# Mutating a minibinder against a Bacillota amidase

Target, an N-acetylmuramoyl-L-alanine amidase from Bacillota: MTVELLPVNPYSRPGIPLEQVNGIVIHYVGNPGTTAAQNHSYFENLAQTGETYASSHFLVGLEGEIIQNVPLDEIAYCSNQRNEDTISIECCHPDDSGAFNQATYDSLVQLTRWLMEAYDLDTDQVIRHYDVTGKICPKSFVENPEEWEQFLKDLEQ

Starting binder, 64 residues: QRKLMTKEKAKIFLEKFKKMGKKEQYKFFLKIINEYKPDDNDDDPESKEVFREVIDEMFDIMYQ

This is the structural model for those sequences.
Amino acid sequence: MTVELLPVNPYSRPGIPLEQVNGIVIHYVGNPGTTAAQNHSYFENLAQTGETYASSHFLVGLEGEIIQNVPLDEIAYCSNQRNEDTISIECCHPDDSGAFNQATYDSLVQLTRWLMEAYDLDTDQVIRHYDVTGKICPKSFVENPEEWEQFLKDLEQ
Amino acid sequence: QRKLMTKEKAKIFLEKFKKMGKKEQYKFFLKIINEYKPDDNDDDPESKEVFREVIDEMFDIMYQ
């Protein structure tokens, strides 16, 4: 895992405290074939472009690499009204199906389990962006509910 | 549901914001983003610009 914190800025890292963690929200980046480093650069460049308001605490890349963008005691802009009480993970995917390759999936499971232990969360507190807003995100876990259920099972020992 | 940010609303929100304590400012800032952030499909350019300006001003107030 590499820690590469975004500069404090209104568009991707507002510096607002995350007072409590009640869940983890799983996302996909939605840009097939992009790397964790490329998506990190996108969030960083928002400080200059001001194009939108977006960031995640973590990125999980196509080779399973993990980048931390935002401290765990600060909010990120990933999950709408749940930004105030959740940690967010954005996962890279190789193609338009949104399916995670094995390296990405394994790192996602390990990272999510680590966060669940750190914050004393159980699997019903791990949700999709879909569960917050109805957005089709992460696409493969929404379109294939059996894959989502398998992910939740993999979080248990 | 997303709402349109108008110049009149922005002025009222900034006046309220300046009177808030820090924790209250954080919550209000996040609430305004959640309720008023434009998306690609309901694109009023004036509303987008007013939204960006009020958020920039709120951010400056929080860190001054």

The site consisted mostly of target loops. From the binder's helix 2, Tyr26, Phe29 and Leu30 gathered around target Ile16, while Ile33 met target Tyr53 and Tyr77. The binder's loop residue Lys37 and helix 3 residues Phe51 and Ile55 also lay against target Tyr53. Further along helix 3, Arg52 and Asp56 hydrogen-bonded to target Tyr11, and Phe59 and Tyr63 reached the loop around target Pro14.

All structures and binding outcomes here were computed, and none was measured. Each step mutated the parent, the best binder up to that point, and was compared with it.

## Step 1: L30I/R52Q/F59L

L30I/R52Q/F59L was modeled and appeared to impair binding severely. In the parent, Leu30 touched target Ile16, Ile75 and Glu84, Arg52 hydrogen-bonded to target Tyr11 and the Thr49 backbone, and Phe59 covered target Asn9, Pro10 and Pro14. The variant could not be placed reliably, so its contacts were unknown and no single mutation could be blamed. The parent was kept.

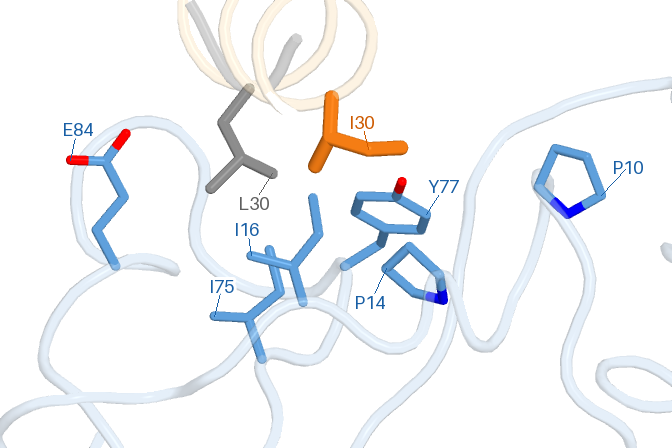
Binder mutation L30I near target Ile16, Ile75 and Glu84, with the old side chain gray, the new one orange and target residues blue. Throughout, dashed lines are the polar contacts of just the one model drawn; some don't hold up in repeat predictions, and the text doesn't count them.

## Step 2: G21N/N34Y

The binder was altered by G21N/N34Y, and its predicted grip tightened. Loop position 21 stayed clear of the target with either residue. On helix 2, Asn34 had only grazed target Asn80 and Gln81, whereas Tyr34 settled against Asn80. Binder Phe59 also picked up target Val8. The larger ring plausibly buried more surface, though its effect was not separated from G21N. This variant became the parent.

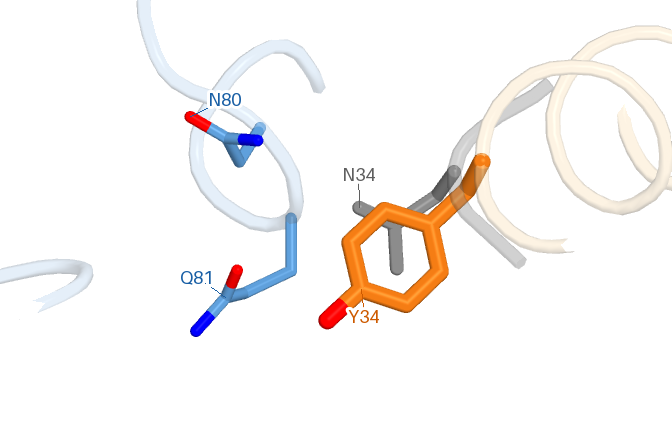
Binder mutation N34Y near target Asn80 and Gln81.

## Step 3: Y34L/I55A

For Y34L/I55A, the computed change in binding was negligible. Leu34 kept the contact with target Asn80 and added Gln81, while Ala55 nearly lost the contact Ile55 had made with target Tyr53. Either both positions were tolerant or a gain offset a loss. The parent stayed.

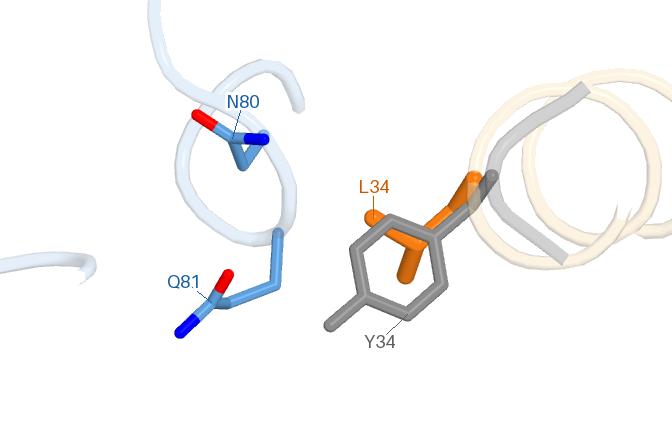
Binder mutation Y34L near target Asn80 and Gln81.

## Step 4: Y26V/K37S

The Y26V/K37S variant showed much poorer predicted binding. Tyr26 had spanned target Ile16 and Pro17, but Val26 reached only Ile16. Ser37 scarcely met target Tyr53, against which Lys37 had rested. Elsewhere, binder Arg52 lost its hydrogen bond to target Tyr11, and Phe59 lost target Val8. Shortening two side chains may have loosened the whole interface. Neither mutation was kept.

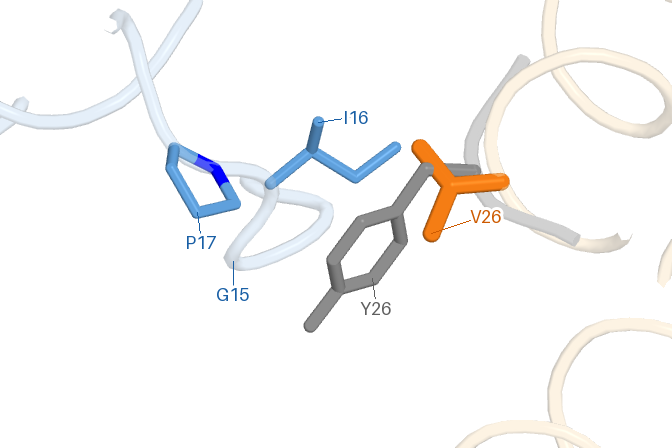
Binder mutation Y26V near target Gly15, Ile16 and Pro17.

## Step 5: L30D/K37E/F59I

With L30D/K37E/F59I, expected binding went down sharply. No dependable complex emerged to compare with the parent's contacts. Asp30 put a carboxylate where leucine had met target Ile16, Ile75 and Glu84, probably a poor match for two hydrophobic neighbors and an acid. Glu37 reversed the charge beside target Tyr53, and Ile59 removed the ring facing target Pro10 and Pro14. Any of these could have contributed, and all were dropped.

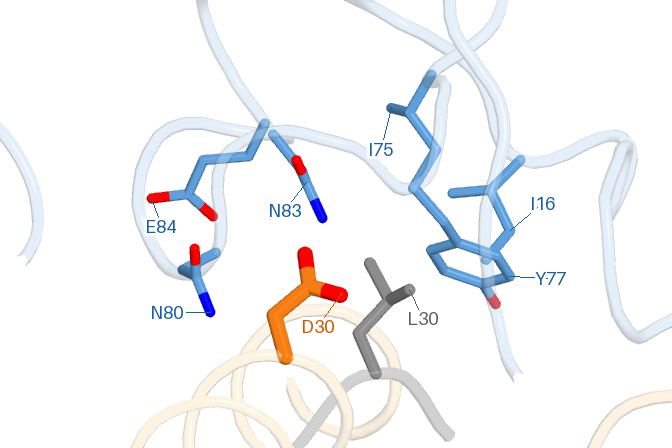
Binder mutation L30D near target Ile16, Ile75 and Glu84.

## Step 6: R52K/D56E

R52K/D56E was predicted to make a better binder than the parent. Lys52 gave up arginine's hydrogen bond to target Tyr11 but stayed against that residue, touched target Gly50 and bonded to the target's Thr49 backbone. Glu56 retained aspartate's hydrogen bond to Tyr11 and now rested against it too. Glutamate's extra methylene probably let one side chain supply both polar and nonpolar contact. The pair was carried forward together.

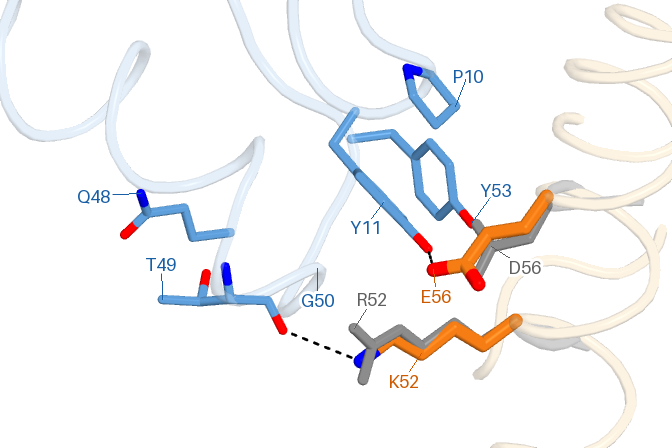
Binder mutations R52K and D56E near target Tyr11, Thr49 and Gly50.

## Step 7: K23R/F59H

In the model, K23R/F59H appeared to impair binding. Arg23 formed a salt bridge with target Glu19, where Lys23 had made no lasting contact. His59 kept target Asn9, Pro10 and Pro14 and added a hydrogen bond to the Pro14 backbone, but lost Val8, which binder Tyr63 took up. Binder Lys52 lost target Gly50. The new polar contacts brought no net benefit, for reasons the contacts left unclear. The parent was retained.

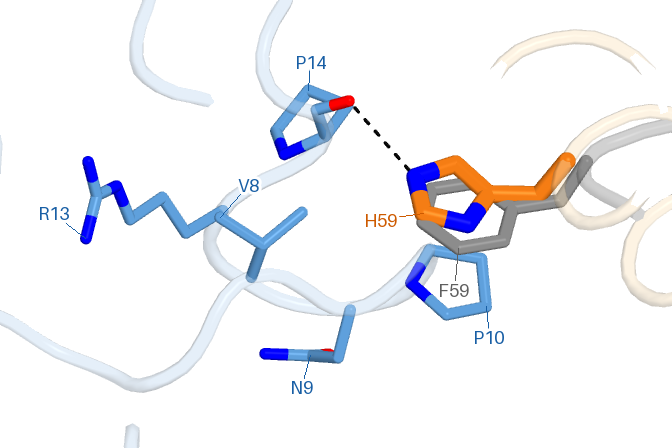
Binder mutation F59H near target Val8, Asn9, Pro10 and Pro14.

## Step 8: Y26R/F59H

Y26R/F59H loosened the binder's predicted grip. Arg26 touched target Ile16 and Pro17, as tyrosine had. His59 again gave up target Val8 and bonded to the Pro14 backbone, while binder Met62 gained target Ile16 and Tyr63 gained Pro14. Losing Val8 or the tyrosine ring may have mattered, but the two could not be told apart. The variant was set aside.

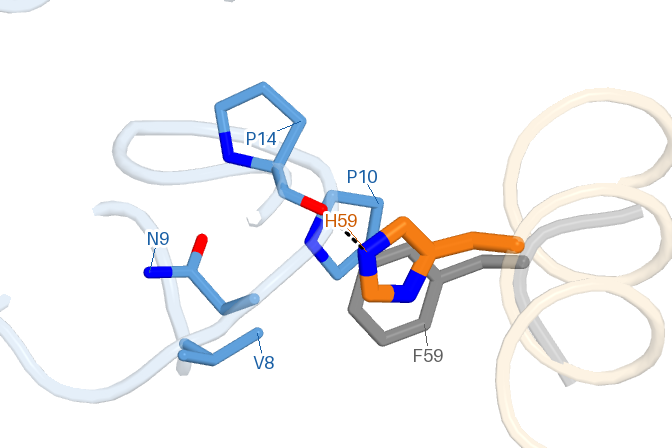
Binder mutation F59H beside target Val8, Asn9, Pro10 and Pro14.

## Step 9: F29L/F51I/E56D

The computed change for F29L/F51I/E56D was a decrease in binding. Leu29 no longer reached target Ile16, nor Ile51 target Tyr53. Asp56 kept only the hydrogen bond to target Tyr11. Binder Lys52 lost its bond to target Thr49, and Phe59 lost target Val8 and Asn9, although Tyr63 gained target Val8 and Pro10. All three replacements were smaller, so lost reach was a likely explanation. The parent stood.

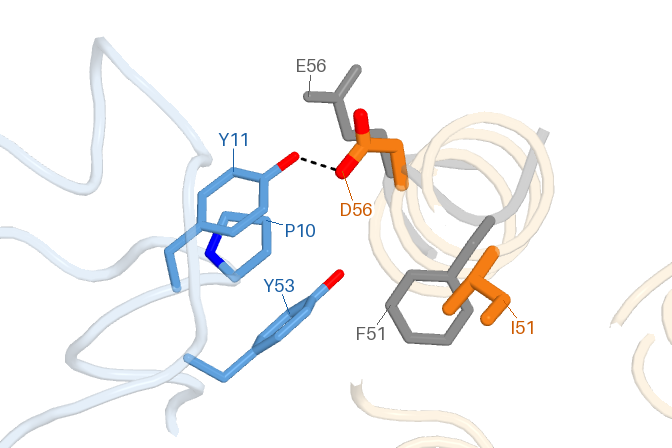
Binder mutations E56D and F51I near target Pro10, Tyr11 and Tyr53.

## Step 10: F29N/I55V/E56R

The F29N/I55V/E56R variant showed far poorer modeled binding. Its position on the target was too uncertain for contacts to be read. The mutations replaced the ring beside target Ile16 with a small amide, trimmed the side chain at target Tyr53, and swapped the hydrogen-bond acceptor facing target Tyr11 for a positive donor. Since Ala55 had been tolerated in step 3, positions 29 and 56 seemed likelier causes. Nothing was carried forward.

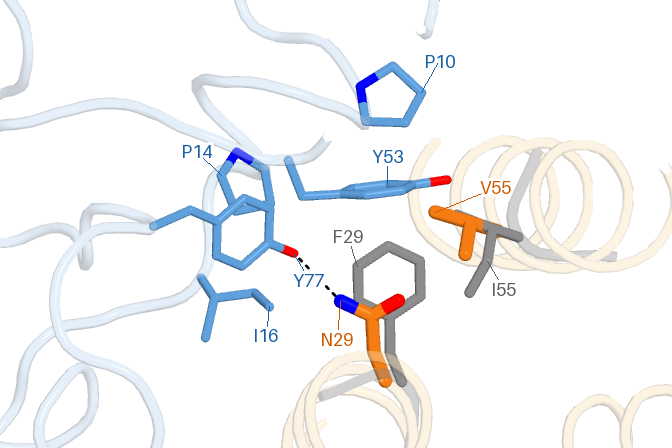
Binder mutations F29N and I55V near target Ile16, Tyr53 and Tyr77.

## Step 11: Y26W/L30V

With Y26W/L30V, predicted binding fell steeply. Trp26 preserved the contacts with target Ile16 and Pro17, but Val30 lost target Ile16 and Ile75, keeping only Glu84. Valine was probably too short to fill this hydrophobic patch, though a cost from tryptophan could not be excluded. A new salt bridge between binder Lys23 and target Glu19 did not compensate, and the parent was kept.

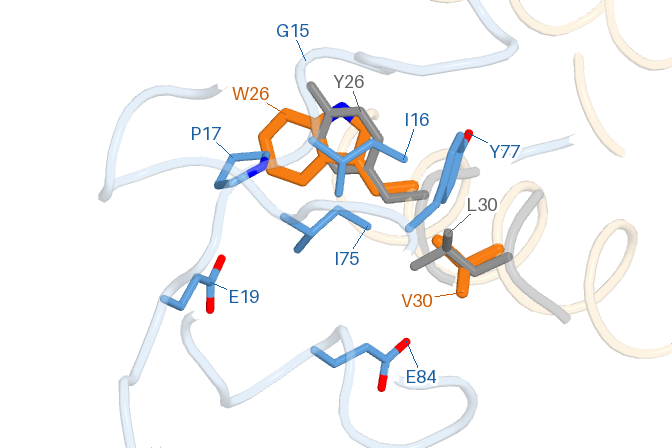
Binder mutations L30V and Y26W near target Ile16, Pro17, Ile75 and Glu84.

## Step 12: Y26E/Y34E/K52R

Y26E/Y34E/K52R was expected to bind about as well as the parent. Glu26 kept target Ile16, lost Pro17 and sat near the like-charged target Glu19, which formed a salt bridge with binder Lys23. Glu34 stayed against and hydrogen-bonded to target Asn80, whose backbone Tyr34 had bonded in the parent. Arg52 held target Tyr11 but lost Gly50 and Thr49. The salt bridge may have offset these losses; in any case, a ring at 26 or 34 seemed dispensable here. The parent was unchanged.

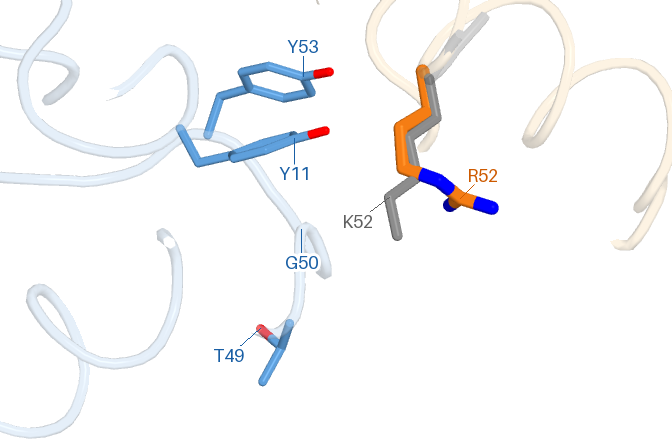
Binder mutation K52R near target Tyr11, Thr49 and Gly50.

## Step 13: F29Y/F51Y/F59Y

Modeling F29Y/F51Y/F59Y suggested impaired binding. Tyr29 kept target Ile16 and added contact and a hydrogen bond with target Tyr77, and Tyr51 stayed on target Tyr53. Tyr59 bonded to the target's Pro14 backbone but lost Val8 and Asn9. Binder Leu30, Lys37 and Lys52 also lost contact with target Glu84, Tyr53 and Tyr11, respectively. Accommodating three hydroxyls may have shifted the binder at the expense of its fit. The variant was discarded.

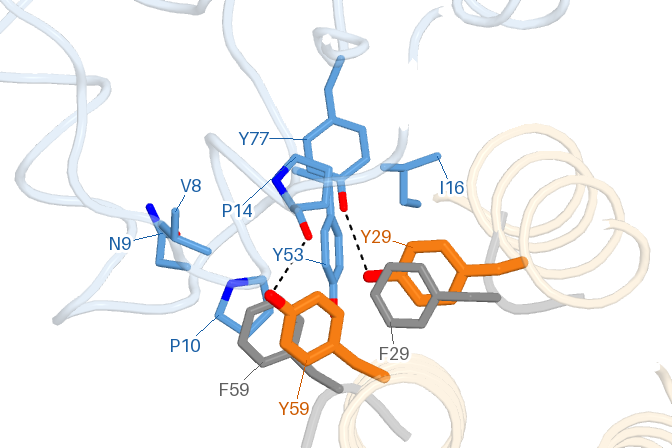
Binder mutations F59Y and F29Y near target Pro10, Pro14, Ile16 and Tyr77.

## Step 14: L30F/I55E/F59L

L30F/I55E/F59L greatly loosened the predicted grip. The model settled on no trustworthy arrangement, so explanations were tentative. Phe30 added bulk beside target Ile16 and Ile75, Glu55 put a charge where isoleucine had met target Tyr53, and Leu59 removed the ring from the target's Val8 to Pro14 loop. The parent remained.

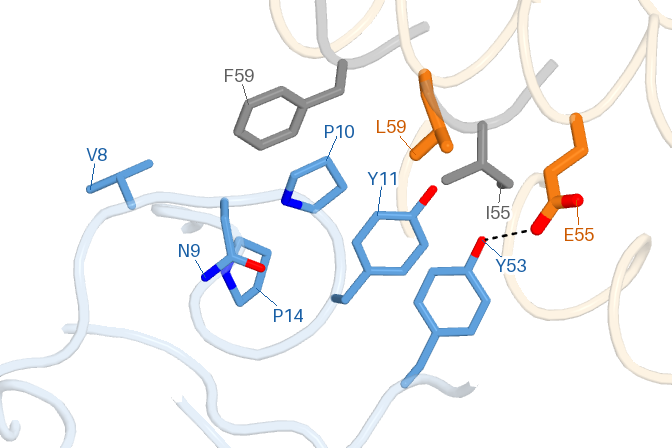
Binder mutations F59L and I55E near target Pro10, Pro14 and Tyr53.

## Step 15: K52A/E56A

For K52A/E56A, the computed change was a large decrease in binding. Neither alanine maintained contact with the target. Both side chains against target Tyr11 were gone, along with the hydrogen bonds to Tyr11 and target Thr49 and the contact with target Gly50. This pointed to the pair as an anchor on helix 3, without showing which member mattered more. Lys52 and Glu56 were kept.

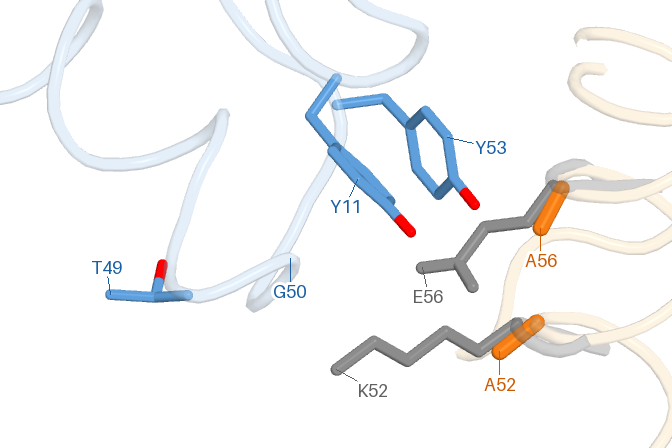
Binder mutations K52A and E56A near target Tyr11, Thr49 and Gly50.

## Step 16: I33F/F59H/Y63H

The I33F/F59H/Y63H variant showed better predicted binding. Phe33 met target Tyr53 and Tyr77 as isoleucine had, now with an aromatic face. His59 bonded to the target's Pro14 backbone while retaining Asn9, Pro10, Pro14 and, unlike in steps 7 and 8, Val8. His63 kept tyrosine's bond to the Pro14 backbone and its contact with target Gly15, but not the Gly15 hydrogen bond. Binder Met62 gained target Ile16, and Lys52 lost its bond to target Thr49.

The smaller ring at 63 may have let His59 fit more fully, or Phe33 may have supplied the gain. All three mutations entered the parent.

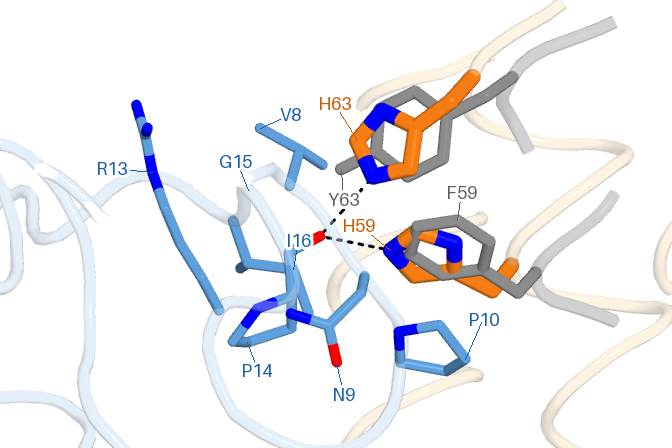
Binder mutations F59H and Y63H near target Val8, Pro10, Pro14 and Gly15.

## Step 17: Y26Q/L30F/E56R

With Y26Q/L30F/E56R, expected binding dropped far below the parent's. Gln26 kept target Ile16 and exchanged tyrosine's nonpolar contact with Pro17 for a hydrogen bond to its backbone. Phe30 touched the same target residues as leucine. Arg56 lost target Tyr11 altogether and only brushed Pro10. That was the clearest loss, though the other mutations may have added to it. The variant was not kept.

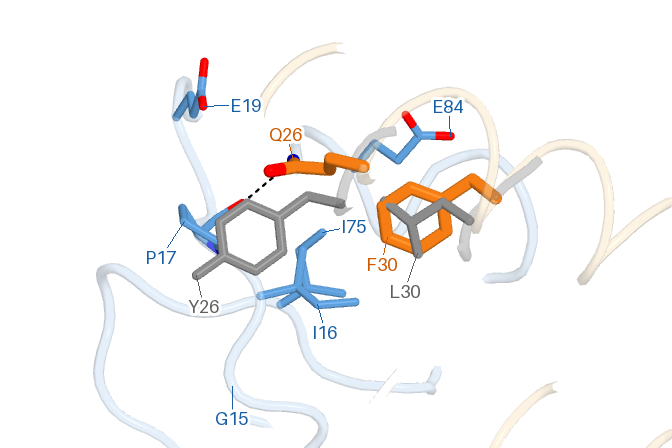
Binder mutations L30F and Y26Q near target Ile16, Pro17, Ile75 and Glu84.

## The final design

The best design came from step 16 and carried G21N/I33F/N34Y/R52K/D56E/F59H/Y63H. It was predicted to bind far better than the starting binder, with a confidently modeled interface.

Final binder: QRKLMTKEKAKIFLEKFKKMNKKEQYKFFLKIFYEYKPDDNDDDPESKEVFKEVIEEMHDIMHQ

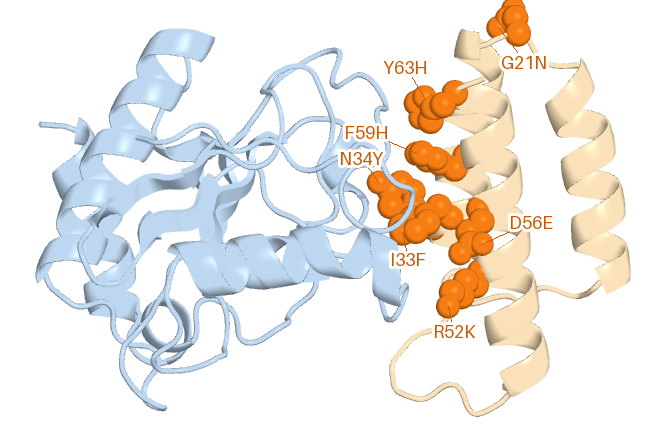
The final complex, with the target pale blue, the binder pale orange and side chains that differ from the start as orange spheres.

## What the target wants from a binder

Because mutations were always combined, preferences at single positions remain inferences. The predictions favored leucine at binder position 30, against target Ile16 and Ile75; every variant with a branched alternative, an acid or a ring there fared far worse. They also favored long side chains at target Tyr11, with lysine or arginine at 52 and glutamate at 56 for both contact and hydrogen bonding. Alanine at both positions, or arginine at 56, accompanied large predicted losses.

At binder position 59, the predictions favored a ring against target Pro10 and Pro14: phenylalanine, or histidine in combination with Phe33 and His63. No variant with leucine or isoleucine there could be placed reliably. They also favored keeping Phe29 against target Ile16, and Phe33, Lys37 and Phe51 around target Tyr53.

Binder positions 26, 34 and 55 allowed some latitude, although only glutamate replaced Tyr26, and only alanine replaced Ile55, without a predicted loss. Added hydrogen bonds and salt bridges to target Glu19 did not reliably help. Overall, the predictions favored preserving close nonpolar contact on both helices and avoiding polar gains made at its expense.